Editing a minibinder against an archaeal HEPN domain protein

The target, a HEPN domain-containing protein from unclassified Euryarchaeota (possibly a single domain of it), had this sequence: MARRKSSLAASEEWFRKARRNLRVANANLDAGFVDVAAFYAQQAAEFALKALQIHRTGQFGRIHDLTRLSRELSAPPRILKLAALVTPAYVAARYPDAGGKITRRLAESMMEAARRIVRWVRRQMV

The starting design, a 69-residue minibinder, had this one: QDIFYLLLSLMKRANENGEFYREDFEDIIEVFFDLGYLTEEEYKALLYLYNTIIKSSKSDDDDDDDDDD

Here is the predicted structure of the unmutated complex.
Amino acid sequence: MARRKSSLAASEEWFRKARRNLRVANANLDAGFVDVAAFYAQQAAEFALKALQIHRTGQFGRIHDLTRLSRELSAPPRILKLAALVTPAYVAARYPDAGGKITRRLAESMMEAARRIVRWVRRQMV
Amino acid sequence: QDIFYLLLSLMKRANENGEFYREDFEDIIEVFFDLGYLTEEEYKALLYLYNTIIKSSKSDDDDDDDDDD
Repeated sequence: MARRKSSLAASEEWFRKARRNLRVANANLDAGFVDVAAFYAQQAAEFALKALQIHRTGQFGRIHDLTRLSRELSAPPRILKLAALVTPAYVAARYPDAGGKITRRLAESMMEAARRIVRWVRRQMV
Repeated sequence: QDIFYLLLSLMKRANENGEFYREDFEDIIEVFFDLGYLTEEEYKALLYLYNTIIKSSKSDDDDDDDDDD
């Protein structure tokens, strides 16, 4: 009982941060900072999935592989594909010497994917 | 597009520090190909690199615990 209350509060805090990261992503895309927008989209998806992990298990791991995290949360194939799409954005932002660039087209797709993941998580937490 | 090099960078990081489970990288490559971000040649090249470098390296890591070479 007490552990579940503590996990619910932590889960809601992580989910609130996921939604804030979506707002930050949108603002940066509108301002033309495409790579920053993609990074915050990835962070929003990660925080949402970790909110669900905390909601269900009371703990979370340090996995950046959103496809693995989504699979562990029993996400349907549609959500697994969205997680796979968003995952590379974290490499582009974390490692400045990483090859490749995120185009506006890809960043827009990553943002939509993140929104769908966040919505799916919300439905799972009711 | 530079997606080929982005995914190559992801594969390198997975190989170097274990941040990803190596088997999940194949699913990522497939998604990007299905969505039209990769040419067929880029897709084949990424799969080749995954199968010969990442999968082989994972197998060698499992066996290295018994040998000191």

The binder lay with two helices and their connecting loop against a largely helical site. On the target, Ala84, Leu85, Pro88, Val91 and Leu106 offered nonpolar surface, bordered by charged residues such as Asp65, Arg68, Arg71 and Arg94 and by a loop running from Tyr95 to Thr103.

All structures and binding effects here came from model predictions, and experiments might show otherwise. Each candidate was made by editing the baseline, the best design up to that point, and was compared with it.

1. Asp68→Ala, in the binder's acidic tail, was predicted to be neutral. Neither side chain had a steady contact with the target, so removing the charge cost no interaction. The baseline stayed as it was.

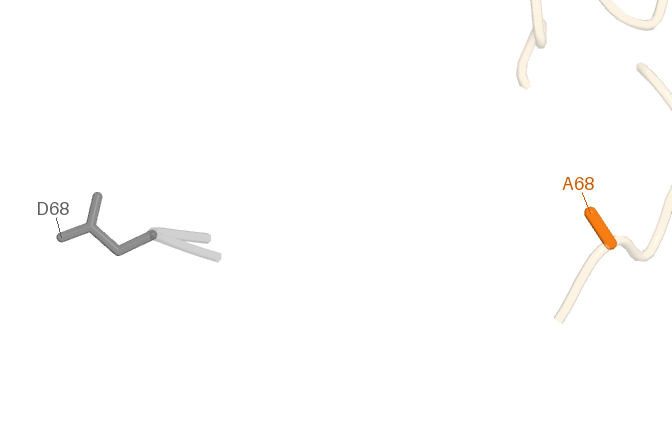
Binder edit Asp68→Ala, with no target residue near enough to draw; close-ups show old side chains in gray, new ones in orange and target residues in blue. Throughout, dashed lines are the polar contacts of just the one model drawn; the discussion ignores those that don't recur across predictions.

2. Ile28→Phe, in the second helix, was predicted to be deleterious. Isoleucine had rested against target Ala84 and Thr87, whereas the candidate could not be placed on the target with confidence. The ring may have been too bulky for this spot, and Ile28 was kept.

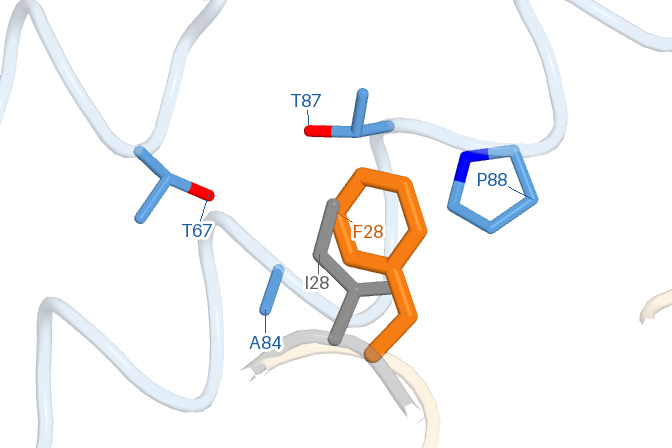
Ile28→Phe, with target Thr67, Ala84, Thr87 and Pro88.

3. For Asp27→Glu, in the same helix, the prediction was neutral. The longer acid formed the same salt bridge with target Arg71, which suggested that either length could reach it. The edit was not adopted.

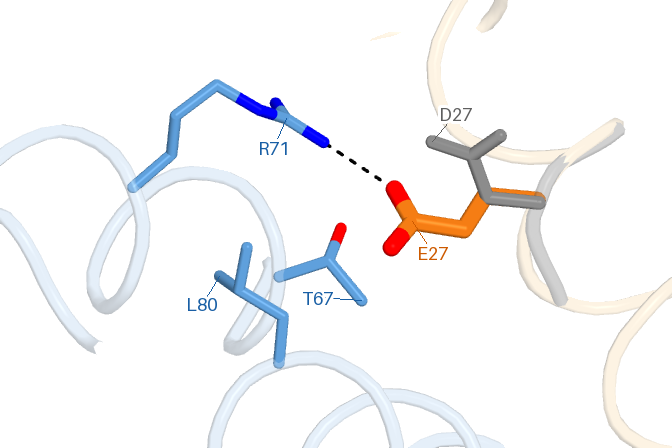
Asp27→Glu, with target Thr67, Arg71 and Leu80.

4. Glu23→Tyr, in the connecting loop, was predicted to be strongly beneficial. Glutamate had formed a salt bridge with target Arg68. Tyrosine instead packed against target Tyr90 and Val91 and hydrogen-bonded to Arg94. The first helix also adjusted, with binder Ala14 reaching target Tyr95 and binder Leu6 leaving target Pro88 and Ala92. Covering nonpolar surface with a ring was probably worth more than an ion pair competing with water. This became the baseline.

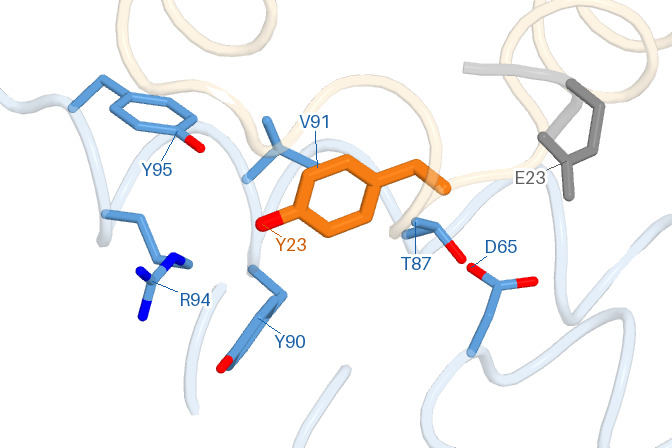
Glu23→Tyr, with target Asp65, Thr87, Tyr90, Val91, Arg94 and Tyr95.

5. Arg13→Lys and Ala14→Leu, in the first helix, were together predicted to be beneficial. Lysine preserved arginine's salt bridge to target Asp97 and its packing against Tyr95 and Ala98. Leucine reached target Val91 as well as the Tyr95 that alanine had touched. Fuller nonpolar packing was a plausible cause, though neither edit was tested alone. Both were carried forward, with binder Tyr23 now lying against target Asp65, Thr87 and Val91.

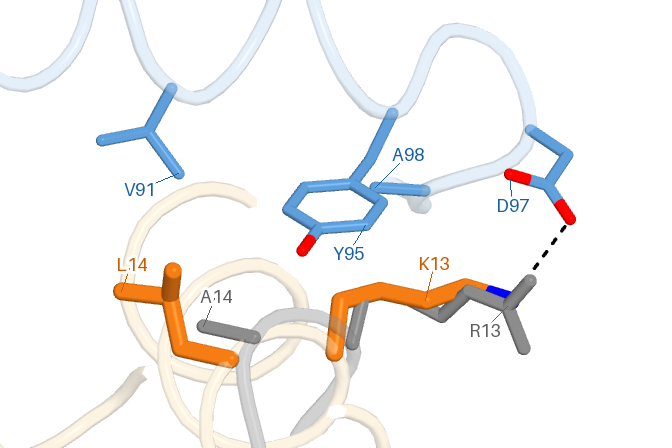
Arg13→Lys and Ala14→Leu, with target Val91, Tyr95, Asp97 and Ala98.

6. Leu10→Gln, in the first helix, came out neutral in the prediction. Leucine had touched target Pro88, Val91 and Ala92. Glutamine gave up Ala92 but hydrogen-bonded to the Pro88 backbone, while binder Ser9 lost its bond to the target Gly99 backbone. Gains and losses may have cancelled, and Leu10 remained.

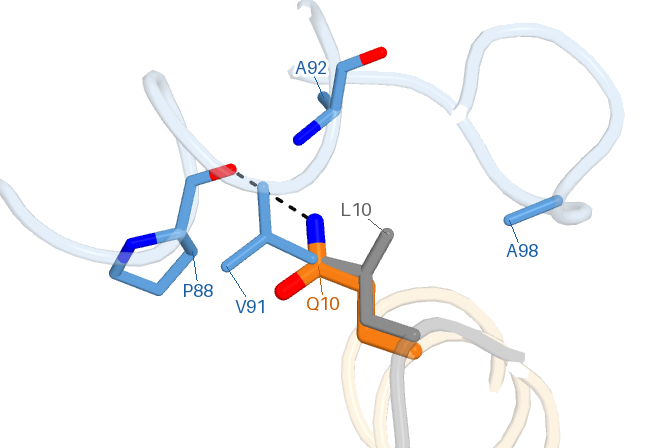
Leu10→Gln, with target Pro88, Val91, Ala92 and Ala98.

7. The loop edits Glu19→Gln and Tyr23→Leu were predicted to be strongly deleterious as a pair. Glutamine kept a hydrogen bond to target Tyr95 but, lacking a charge, lost the salt bridge to Arg94. Leucine touched the same target residues as tyrosine, though perhaps less fully. Binder Asp24 also lost its salt bridge to target Arg71. The cost could not be assigned to either edit, and both were discarded.

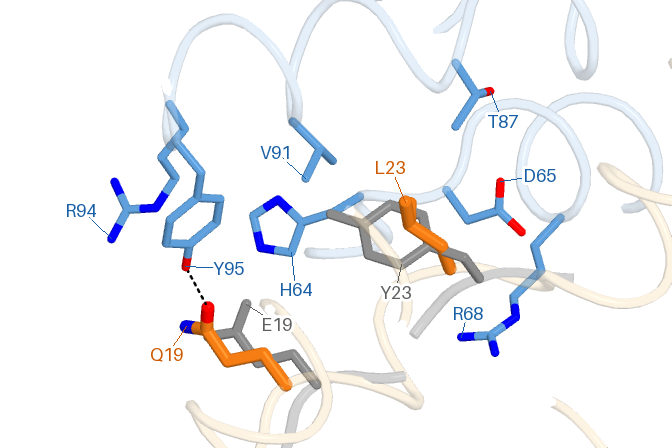
Glu19→Gln and Tyr23→Leu, with target His64, Asp65, Arg68, Thr87, Val91, Arg94 and Tyr95.

8. Asp65→Glu, in the binder's tail, was predicted to be neutral. Neither acid made lasting contact with the target, and the baseline was unchanged.

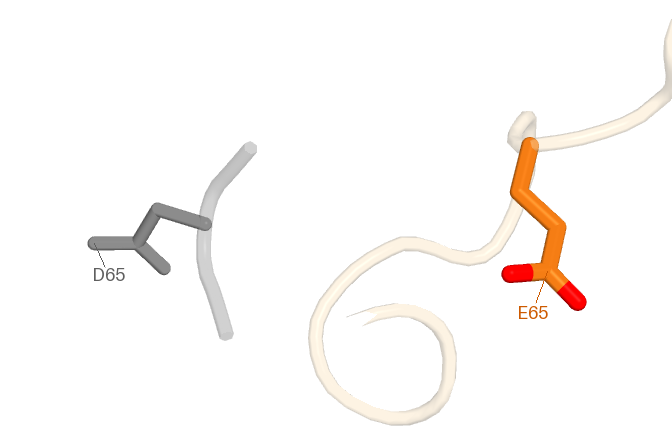
Binder edit Asp65→Glu, with no target residue close enough to be shown.

9. Combining Ile3→Tyr in the first helix with Tyr37→Arg, just past the second, was predicted to be deleterious. Position 3 still met target Leu106. Arg37 kept the hydrogen bond to target Ser109, but lost the ring's packing against Arg105 and Leu106 and brought a positive charge close to Arg105. Repulsion and lost packing were likely contributors, although the larger residue at position 3 could also have mattered. Neither edit was kept.

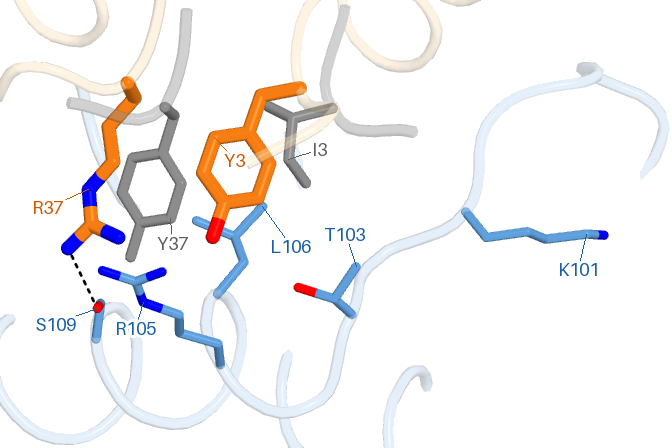
Ile3→Tyr and Tyr37→Arg, with target Lys101, Thr103, Arg105, Leu106 and Ser109.

10. The loop edit Tyr23→Phe had a neutral predicted effect. Phenylalanine retained the contacts with target Asp65, Thr87 and Val91 and added His64 and Tyr90. Since the hydroxyl was dispensable, the value of this position appeared to lie in the ring. Tyr23 stayed.

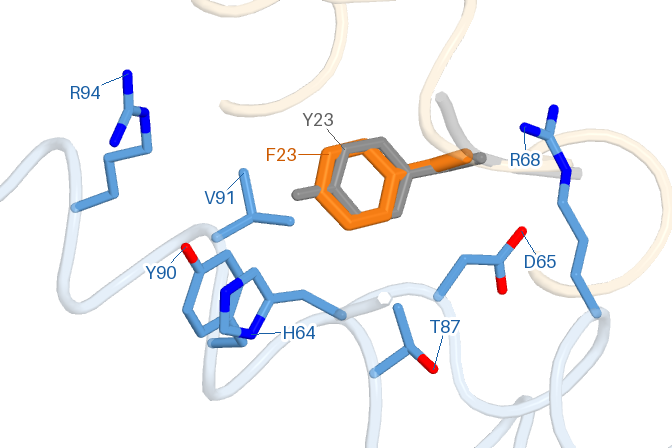
Tyr23→Phe, with target His64, Asp65, Arg68, Thr87, Tyr90, Val91 and Arg94.

11. Asp2→Asn with Leu10→Phe, both in the first helix, was predicted to be deleterious. Aspartate had only grazed target Gly100, Lys101 and Thr103, and asparagine had no steady partner. Phenylalanine added target Ala98 to leucine's contacts, but binder Leu7 came away from target Pro88 and binder Ser9 lost its bond to target Gly99. The ring may have nudged the helix aside, though it was not tested alone. The baseline held.

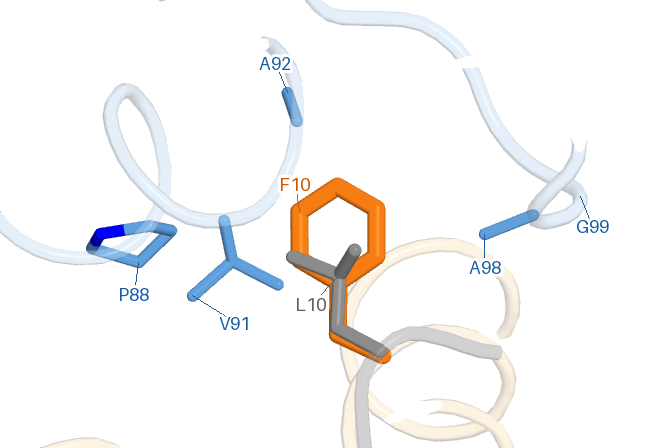
Leu10→Phe, with target Pro88, Val91, Ala92, Ala98 and Gly99.

12. Leu6→Asn and Ile28→Leu, one in each helix, were jointly predicted to be strongly deleterious. Leu6 had packed against target Gly100 and Ile102, and Ile28 against target Ala84, Thr87 and Pro88. The candidate had no reliable modelled position on the target. Lost nonpolar surface at position 6, altered branching at position 28, or both could have been responsible. The pair was dropped.

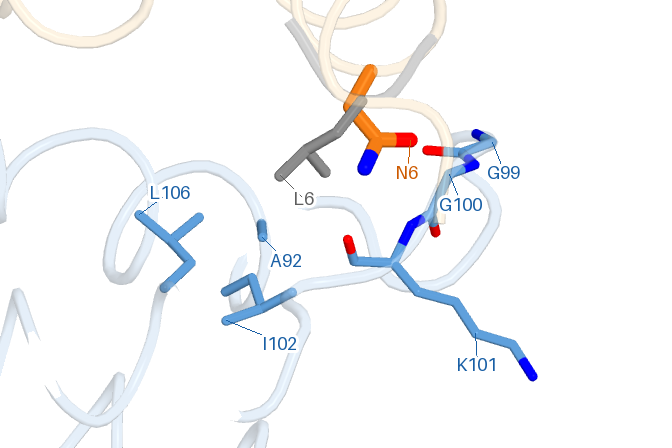
Leu6→Asn laid onto the baseline's pose, with target Ala92, Gly99, Gly100, Lys101, Ile102 and Leu106.

13. Asp27→Leu in the second helix and Tyr37→Phe beyond it were predicted to be beneficial together. Leucine exchanged the salt bridge to target Arg71 for packing against Ala84, while binder Asp24 still paired with Arg71. Phenylalanine lost the hydrogen bond to target Ser109 but lay against Arg105, Leu106 and Ser109. Extending the nonpolar face seemed to outweigh the lost polar bonds, although neither edit's share was known. This candidate became the baseline.

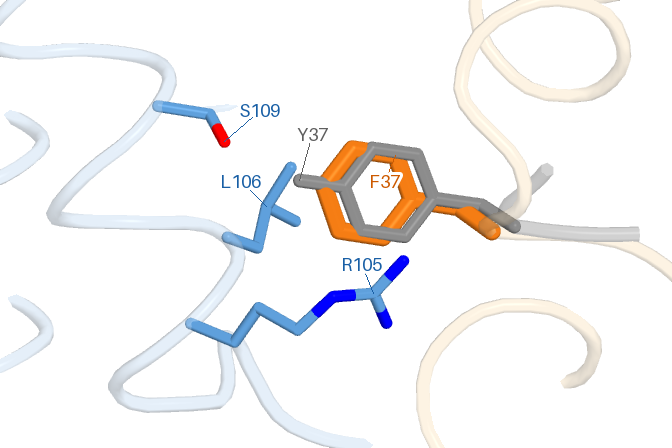
Tyr37→Phe, with target Arg105, Leu106 and Ser109.

14. For Tyr5→Phe in the first helix and Leu27→Pro in the second, the joint prediction was neutral. Phenylalanine sat more closely against target Gly99 and Gly100, whereas proline only brushed Thr67 and Ala84. Binder Asp24 lost its salt bridge to target Arg71 but gained a backbone hydrogen bond to target Asp65. These changes may have balanced, and neither edit was adopted.

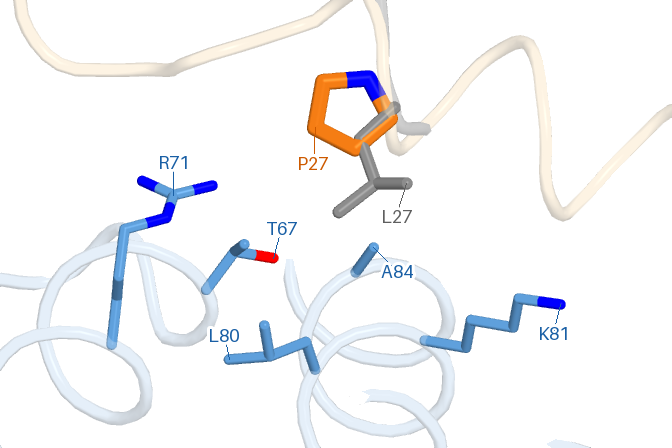
Leu27→Pro, with target Thr67, Arg71, Leu80, Lys81 and Ala84.

15. Arg22→Lys and Tyr23→Lys, in the connecting loop, were predicted to be strongly deleterious. Arg22 had made only glancing contact, and its replacement made none that lasted. Lys23 left the ring's site on target Asp65, Thr87 and Val91 and lay against the like-charged Arg71, while the first helix also shifted. Losing the ring was the likelier cause, given the earlier results at position 23, but it was not isolated. Both edits were discarded.

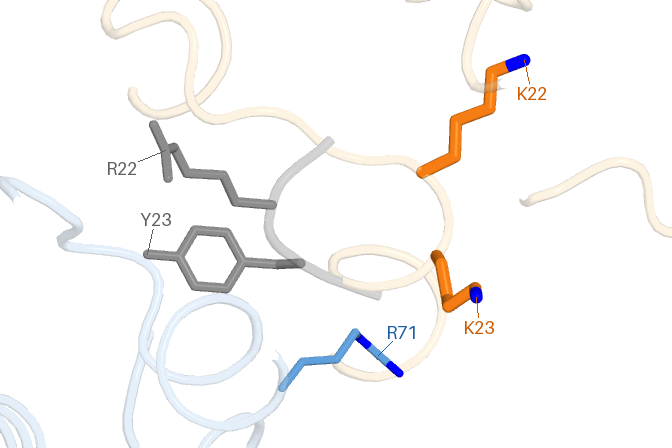
Arg22→Lys and Tyr23→Lys, with target Arg71.

16. Leu6→Phe, in the first helix, was predicted to be neutral. The ring kept leucine's contacts with target Gly100 and Ile102 and spread to Pro88, Ala92, Lys101 and Leu106. There was apparently room for it, but the contacts did not explain why it brought no gain. Leu6 was retained.

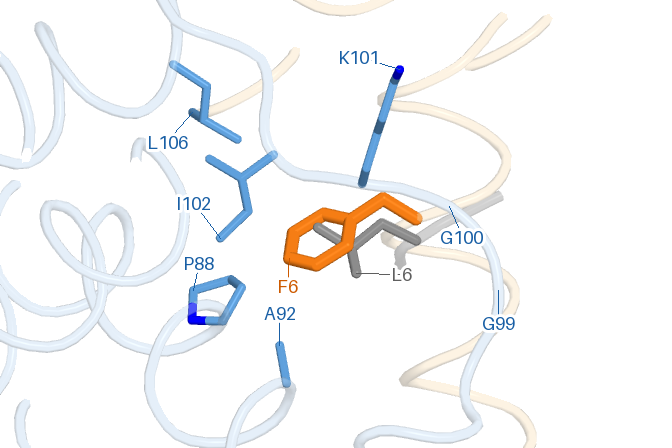
Leu6→Phe, with target Pro88, Ala92, Gly99, Gly100, Lys101, Ile102 and Leu106.

17. Asp24→Tyr in the connecting loop, with Asp69→Tyr at the tail's end, gave a deleterious prediction. Tyr24 lost the salt bridge to target Arg71 and only skimmed the polar surface around it. Position 69 had no steady contact in either form. The loop edit was therefore the likelier cause, although candidate 14 had tolerated losing that bridge. The baseline was kept.

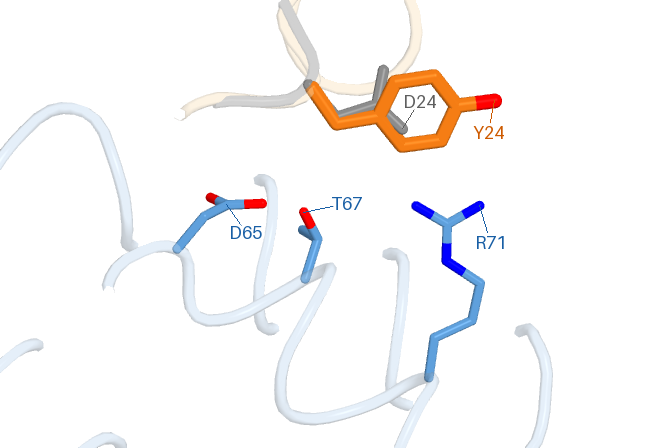
Asp24→Tyr, with target Asp65, Thr67 and Arg71.

18. Asp2→Val, at the start of the first helix, was neutral by prediction. Aspartate had touched target Lys101, with a hydrogen bond between their backbones. Valine lacked that bond but packed against Gly100 and Lys101. This edge position seemed not to need an acid, and the edit was not taken up.

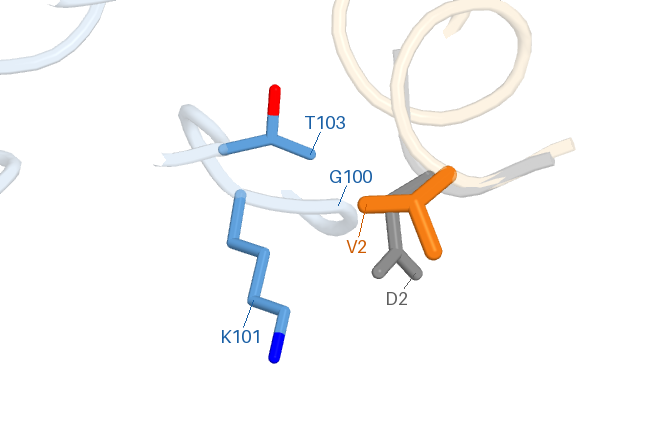
Asp2→Val, with target Gly100, Lys101 and Thr103.

19. Phe32→Tyr, in the second helix, was predicted to be neutral. The ring still packed against target Leu85, Pro88 and Leu106, and its hydroxyl bonded to the Leu85 backbone. That bond may only have repaid the cost of taking a polar group out of water. Phe32 stayed.

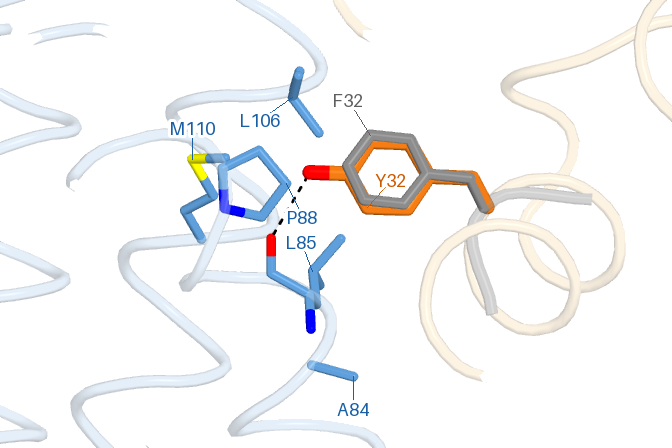
Phe32→Tyr, with target Ala84, Leu85, Pro88, Leu106 and Met110.

The best design overall was candidate 13, which carried Arg13→Lys, Ala14→Leu, Glu23→Tyr, Asp27→Leu and Tyr37→Phe. It was predicted to be far better than the start, with a confidently modelled interface.

Its sequence was: QDIFYLLLSLMKKLNENGEFYRYDFELIIEVFFDLGFLTEEEYKALLYLYNTIIKSSKSDDDDDDDDDD

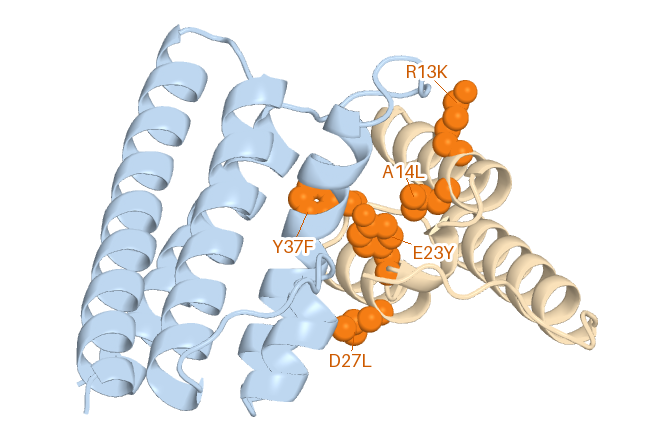
The final complex, with the target in pale blue, the binder in pale orange and side chains that differ from the start as orange spheres.

Against this target, the predictions favored a broad nonpolar face with polar partners at its rim. The clearest preference was for an aromatic ring, tyrosine or phenylalanine, at binder position 23, over target Thr87 and Val91. Binder Leu14 covered target Val91 and Tyr95, Leu27 and Ile28 met target Ala84, and rings at binder positions 32 and 37 lay against target Leu106. Position 6 accepted leucine or phenylalanine, and position 10 leucine or glutamine. At the rim, the favored design paired binder Lys13, Glu19 and Asp24 with target Asp97, Arg94 and Arg71, respectively.

The predictions argued against phenylalanine at binder position 28. Less certainly, because these edits came in pairs, they disfavored leucine or lysine at 23, a positive charge at 37, rings at 10 and 24, asparagine at 6, leucine at 28 and loss of the charge at 19. Single edits in the acidic tail made no predicted difference, and added contacts or hydrogen bonds did not by themselves guarantee better predicted binding.